# Designing a minibinder for phosphopantetheine adenylyltransferase

The target is bacterial phosphopantetheine adenylyltransferase.

Target sequence: MNTALYPGTFDPVHNGHIDLLRRASRTFDRIIVGVARSQTKGALFPLEDRLEMAREATAHLPAVEVKSFKGLLVNAFAEMEADVVIRGVRLFQDFEYEYQMALMNRRLSPEFDVMFLMPSADFLSVSSTLIKDIHRHGGDVSALVPACVTQRLGPAPQEEG

Starting binder: GEEEVEEFLESLLESEEPTDEEIEEFGRLASANKDSERLWELLEEVYEKFQEEFFDFASRKLQ

The predicted pose of the binder on its target:
Amino acid sequence: MNTALYPGTFDPVHNGHIDLLRRASRTFDRIIVGVARSQTKGALFPLEDRLEMAREATAHLPAVEVKSFKGLLVNAFAEMEADVVIRGVRLFQDFEYEYQMALMNRRLSPEFDVMFLMPSADFLSVSSTLIKDIHRHGGDVSALVPACVTQRLGPAPQEEG
Amino acid sequence: GEEEVEEFLESLLESEEPTDEEIEEFGRLASANKDSERLWELLEEVYEKFQEEFFDFASRKLQ
């Protein structure tokens, strides 16, 4: 039985994440979505909301379970007894940064390994930063995120003035 | 050169929280200097100090 760890902030979880999990389900018997407990920059949702949304958004994927983690990724990898970490690769330039992190993690723990998966073309531009930016400016993100995320997004933040 | 990279890395170690711009520059410098014995220990030290920030950046921007 093969176990993958898919770590991230998931603030919020979006359809690019779900697409990548669906694709990974073809290969792995068990996928742990690891939600980082540490404060994310510009956090939209607290940890418990991020966990709940990730669970709701992946309820249709029987291989997926959701857990939180804190601290170094290599320690989470070991604690969860994962065989590999999965990360997405959207653009070639993103790969260089992700690759350097993977190299550093292998120096910290020789057992650490990563598999890069490419999302479908529909999601190459989707990131949590983009979703926050669209929402902040009053745009509609319902096509980019699961319904549970749309339901938890409130009205766009308003400028006072 | 390696002296300028060393100064940059040392300045990061003294900071409490790197900016997104500094995080991006670290990634570029780590790639460009991956074979440098002189810099490698310093690169690892910076990475260990700020692994959570580097992971957060990648997760927000690249995922």

Every structure and outcome here is a computed prediction, and none has been checked by experiment.

## Helix 3 and the pocket around binder Phe55

Does the D20E+L43E+L62M mutant bind the target more tightly than its parent, the starting design?

Prediction: No, binding is weaker, so the parent stays. In binder helix 2, Asp20 forms a salt bridge with target Lys41 that the longer Glu does not maintain. In helix 3, Glu43 only grazes the target, as Leu did, and Met62 keeps Leu's contacts with target Arg90, Asp94 and Tyr97. Binder Phe26 and Trp40 also let go of target Met104, so both charge pairing and packing may suffer.

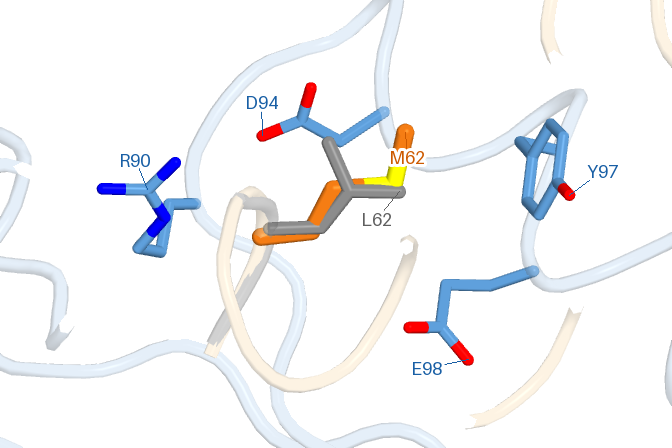
L62M beside target Arg90, Asp94, Tyr97 and Glu98, with the old side chain gray, the new one orange and the target's residues blue. The close-ups each come from a single predicted structure, whose polar contacts are dashed; a bond that most other predictions lack is treated as absent in the text.

What is the effect of P18D+G27S+F55Y on binding?

Prediction: Strongly negative. No reliable complex emerges, and the mutant is dropped. Binder Pro18, in a loop, and Gly27, in helix 2, only brush the target in the parent. Binder Phe55, however, nestles among target Pro7, Gly8, Phe69, Leu73 and Arg87. That largely nonpolar pocket may have no room or partner for a tyrosine hydroxyl, though the other changes could contribute.

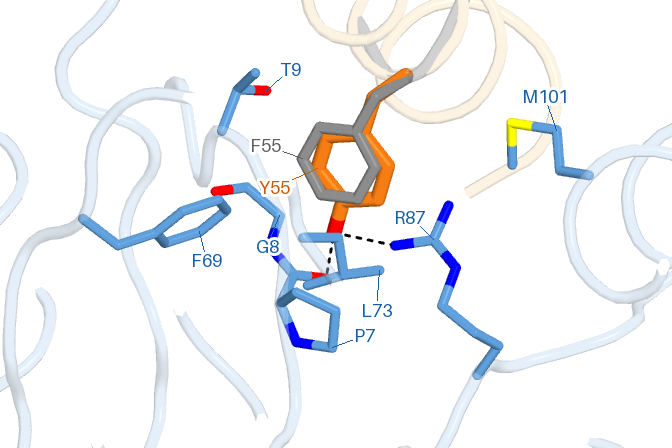
F55Y among target Pro7, Gly8, Phe69, Leu73 and Arg87.

Is Y47L+F55T+A58L a stronger binder?

Prediction: No, it is far weaker, and it is discarded with no dependable placement on the target. In the parent, binder Tyr47 lies against target Met101, Met104 and Leu108 and hydrogen bonds to Asn105, a bond Leu cannot make. Thr would fill much less of the pocket than Phe55, while Leu adds bulk where binder Ala58 meets target Tyr97 and Met101. Any of these could be costly.

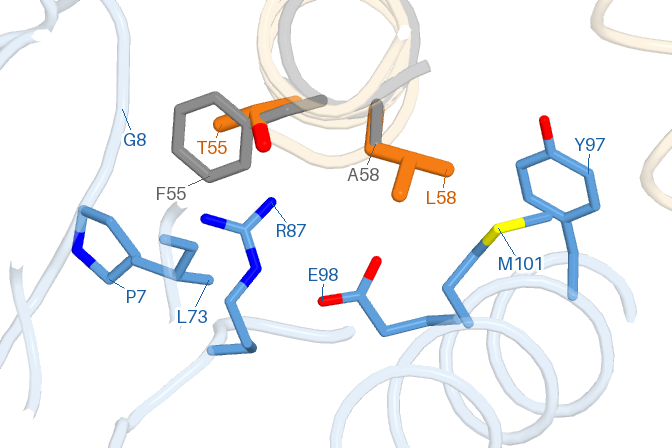
F55T and A58L near target Pro7, Leu73, Arg87, Tyr97 and Met101.

What does Q51R+F54Y+F55L do to the interaction?

Prediction: It loosens it greatly, leaving the binding mode uncertain, and the parent stands. Binder Gln51 normally touches target Leu72 and hydrogen bonds to the Leu73 backbone, where Arg would bring extra length and charge. Binder Phe54 bonds to target Tyr97 through its backbone, which Tyr could also do. Leu55 remains nonpolar but lacks a flat ring, so greasiness alone may not satisfy the pocket.

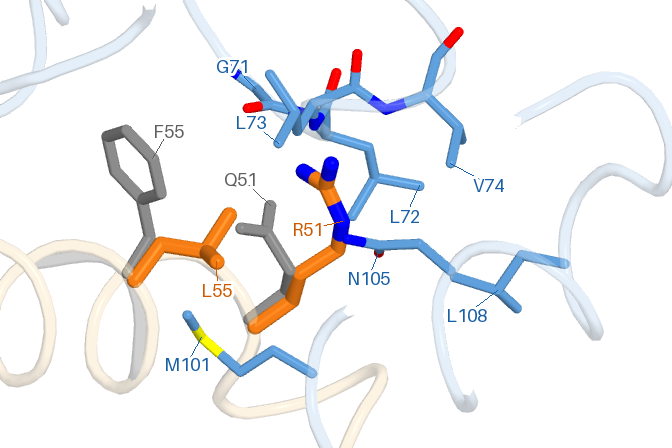
F55L and Q51R, with the mutant overlaid on the parent's pose, near target Gly71, Leu72, Leu73 and Met101.

## The binder's C-terminal end

Which binds more strongly, E24K+E52D+R60E or the parent?

Prediction: The mutant appears stronger and becomes the parent. Binder Arg60 sat close to the like charge of target Lys41. Glu60 instead forms a salt bridge with target Lys132 and a hydrogen bond to Thr9, keeping the backbone bonds to Thr129. That plausibly outweighs its nearness to acidic target Asp11, although the change is not tested alone. Binder Asp52 trades target Gly71 for Ser38, and position 24 makes no lasting contact with either side chain.

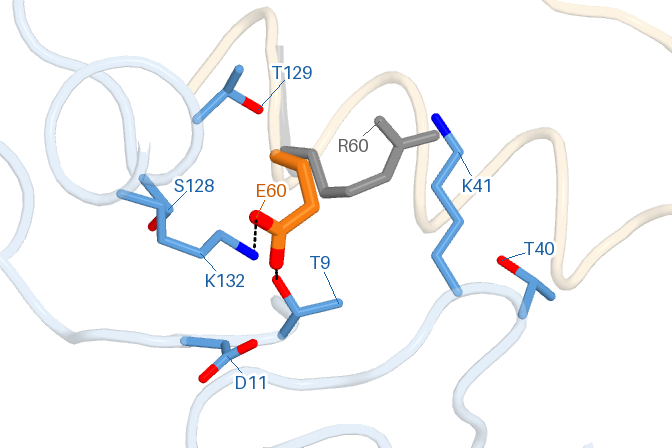
R60E with target Thr9, Asp11, Lys41, Thr129 and Lys132.

Which better describes D52A+A58V+L62Y, a stronger binder or a weaker one?

Prediction: A much weaker one, and it is set aside. The binder shifts on the target. Its Ala52 gives up target Ser38, Val58 leaves Tyr97, and Tyr62 retains none of Leu's contacts with Arg90, Asp94 and Tyr97. Binder Ser59 also pulls away from target Gly8 and Thr9. Added bulk at 58 or 62 may keep the helix end from seating.

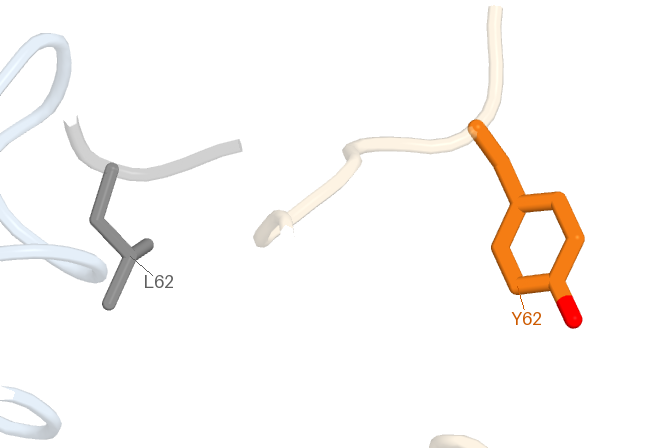
L62Y, with the parent overlaid on the new pose and no target residue near enough to draw.

Does W40I+Q51V+E60R bind more tightly than the parent?

Prediction: No, binding is far weaker, with no credible docked arrangement, and the parent is kept. Ile would shrink the broad surface that binder Trp40 lays on target Met104 and Arg107. Val51 may not reach target Leu72, and Arg60 cannot pair with target Lys132. Since the starting design docks with Arg60, that reversal alone is unlikely to explain the collapse.

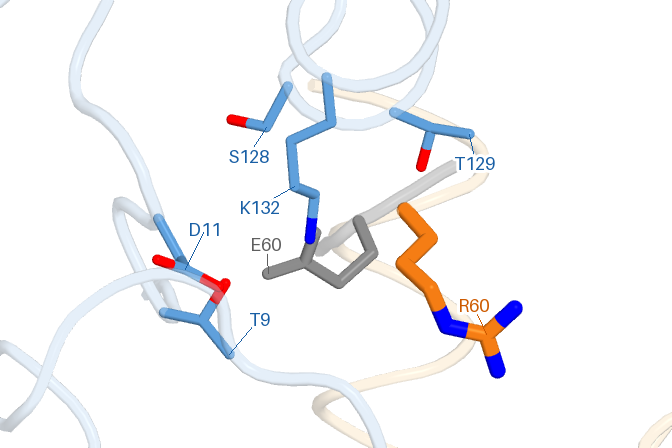
E60R near target Thr9, Asp11, Thr129 and Lys132.

What effect does S31G+A58L+Q63N have on binding?

Prediction: A strongly negative one, so these changes are left behind. Binder Gly31 swaps Ser's packing against target Gln100 for a backbone hydrogen bond. Leu58 touches more of the target, including Glu98 and Met101, but neighboring binder Ser59 loses its bond to target Arg87, perhaps through crowding. At the binder's tip, the shorter Asn63 still holds target Gly88 and Glu98 but loses Gln's contacts with His14 and Arg87.

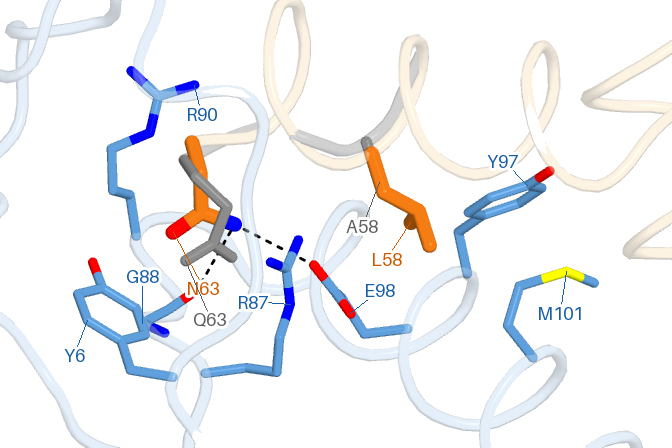
Q63N and A58L among target Arg87, Gly88, Tyr97, Glu98 and Met101.

## Along the target helix from Tyr97 to Leu108

Is D20E+L43F+Y47W a stronger binder?

Prediction: No, it is a far weaker one and goes no further. Binder Glu20 again fails to keep the salt bridge to target Lys41, and Phe43 only skims Met104. Binder Trp47 preserves the nonpolar contacts with target Met101, Met104 and Leu108 but loses the hydrogen bond to Asn105. This site seems to value the tyrosine hydroxyl as well as the ring.

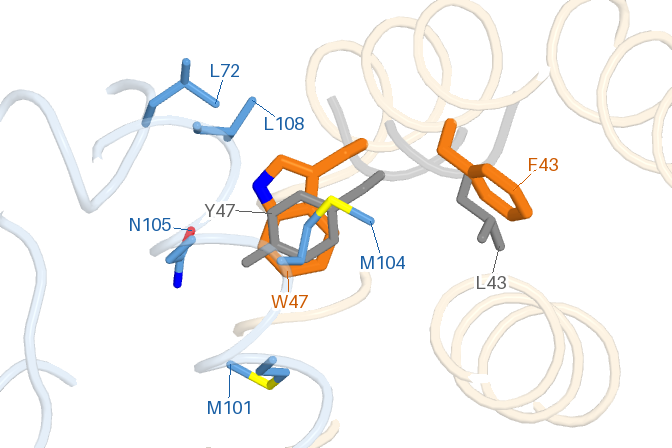
Y47W and L43F beside target Met101, Met104, Asn105 and Leu108.

What does G27F+S31G+Q51Y do to the interaction?

Prediction: It tightens it, and this mutant takes over as parent. Where binder Gly27 offered no side chain, Phe now rests against target Tyr97, Gln100 and Met101. Binder Tyr51 extends Gln's contact with target Leu72 to Gly71 and Leu73, and hydrogen bonds to the Leu73 backbone. Gly31 loosens the binder's touch on target Gln100. The two rings probably help by covering more surface, but their shares cannot be separated.

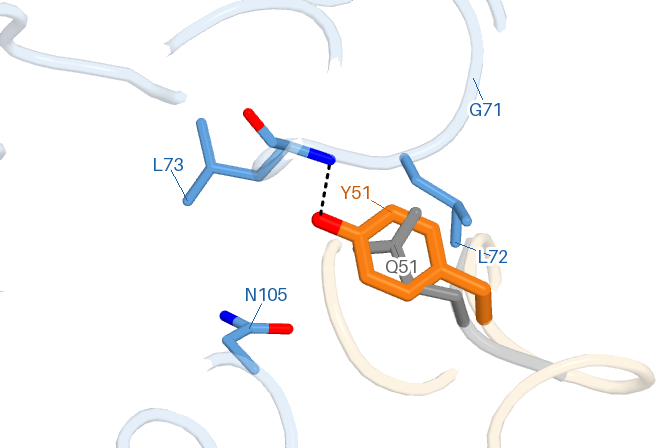
Q51Y with target Gly71, Leu72, Leu73 and Asn105.

Between E44F+D52T+K61R and the parent, which binds more strongly?

Prediction: The parent, by a wide margin, so it remains. Binder Phe44 exchanges Glu's salt bridge with target Arg107 for contact with Leu108. Thr52 touches target Ser38 without the hydrogen bond that Asp makes in this parent, and Arg61 keeps the backbone bond to target Arg90. Binder Trp40 also slips off target Met104. These modest rearrangements do not readily explain so large a drop.

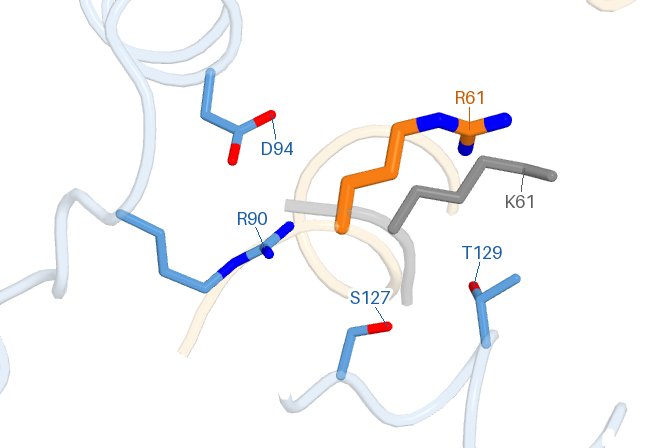
K61R near target Arg90, Asp94, Ser127 and Thr129.

## The middle and edges of the interface

Is F26D+E53A+D56Y a stronger binder than the parent, or a weaker one?

Prediction: A far weaker one, which finds no convincing position on the target and is not kept. In the parent, binder Glu53 touches target Thr40, and Asp56 hydrogen bonds to both its side chain and backbone. Ala and a bulky Tyr would hardly reproduce that polar fit. Binder Phe26 has little target contact, but a charge there might disturb the binder's own helix packing.

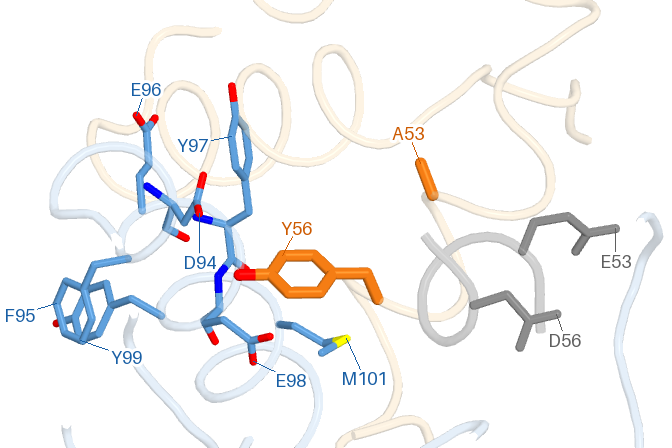
D56Y and E53A, with the mutant overlaid on the parent's pose, near target Asp94, Tyr97, Glu98 and Met101.

Does F54L+F55I+A58L bind the target more tightly?

Prediction: No, binding is weaker, and the parent continues. Binder Leu54 loses Phe's faint touch on target Met101. Ile55 contacts Met101 instead of target Pro7, Gly8, Ala36 and Phe69, vacating the pocket. Binder Leu58 gains contacts with target Tyr97 and Arg87, but once again Ser59 loses its bond to Arg87. The gains apparently fail to cover those losses.

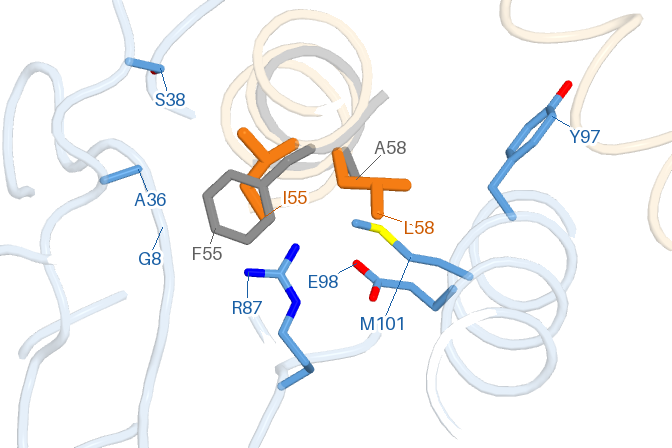
F55I and A58L near target Gly8, Ala36, Arg87, Tyr97 and Met101.

What is the effect of P18I+E44K+F50H on binding?

Prediction: Positive. This mutant is the new parent. Binder positions 18 and 50 stay clear of the target before and after. Lys44 gives up the salt bridge with target Arg107 and leans on Leu108, presumably through its hydrocarbon stem. Binder Trp40 also reaches Leu108, the Lys34 backbone bonds to target Arg107, and Phe57 meets target Tyr97. Phe44 came with similar shifts in a mutant that fared poorly, so the contacts leave this gain largely unexplained.

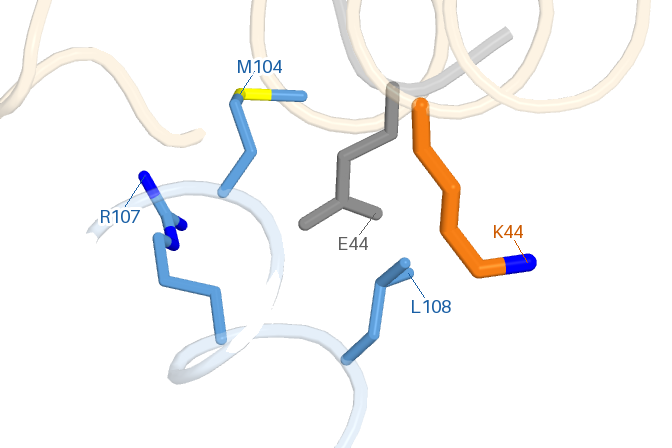
E44K beside target Met104, Arg107 and Leu108.

Is E17V+E60K+L62F a stronger binder?

Prediction: No, it is weaker, and the parent is retained. Val17 removes the salt bridge between a binder loop and target Lys41. Binder Lys60 keeps its backbone bonds to target Thr129 but loses Glu's links to Thr9 and Lys132. Phe62 holds most of Leu's contacts, though not target Glu98. Losing two acids that face target lysines is a likely cause.

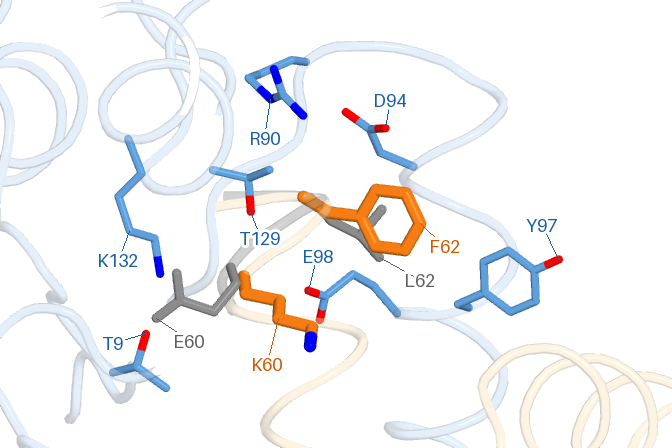
E60K and L62F with target Thr9, Asp94, Tyr97, Glu98, Thr129 and Lys132.

What does E17G+F27K+F55H do to the interaction?

Prediction: It loosens it greatly, and the changes are dropped. Binder Gly17 cannot pair with target Lys41, and Lys27 keeps target Tyr97 and Met101 but loses Gln100. The smaller, more polar His55 touches target Ala36 and Phe69 but no longer Pro7 or Gly8. The binder also shifts, taking its Tyr51 off target Leu72 and Leu73, which suggests these aromatic anchors support one another.

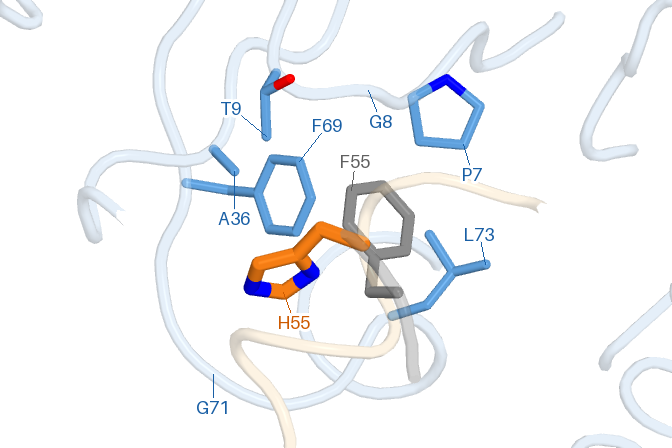
F55H among target Pro7, Gly8, Ala36, Phe69 and Leu73.

## What the target wants

The best design carries E24K+E52D+R60E, G27F+S31G+Q51Y and P18I+E44K+F50H. Its modelled interface is confident, and it is predicted to bind far better than the starting design.

Final binder: GEEEVEEFLESLLESEEITDEEIKEFFRLAGANKDSERLWELLKEVYEKHYDEFFDFASEKLQ

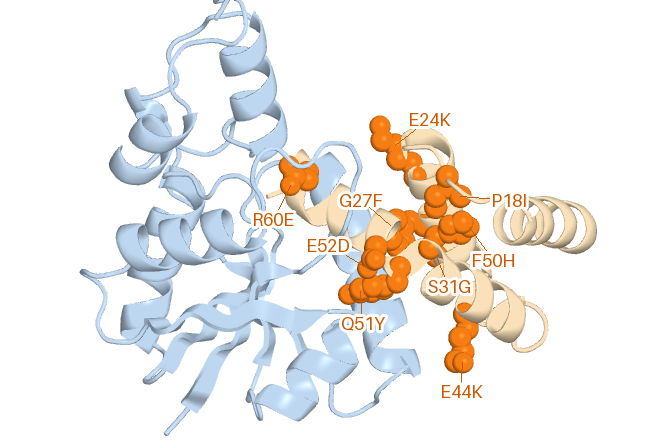
The whole final complex, with the target pale blue, the binder pale orange and side chains that differ from the start as orange spheres.

Because changes always come in threes, each preference is an inference. The predictions favor aromatic anchors on the binder: Phe55 in the pocket of target Pro7, Gly8, Ala36 and Phe69, Tyr51 against Gly71 to Leu73, and Phe27, Trp40 and Tyr47 along the target helix from Tyr97 to Leu108. The two tyrosines also supply hydrogen bonds, to the target's Leu73 backbone and Asn105.

Around these anchors, the predictions favor binder Glu60 facing target Lys132, Glu17 facing Lys41, and Asp56 beside Thr40. At the C-terminal end, they favor a small Ala58, Ser59 bonded to target Arg87, Leu62 against Asp94 and Tyr97, and Gln63 reaching Gly88 and Glu98.

They weigh against replacing binder Phe55, Tyr47 or Leu62, enlarging Ala58, shortening Gln63, or placing a positive charge at position 60.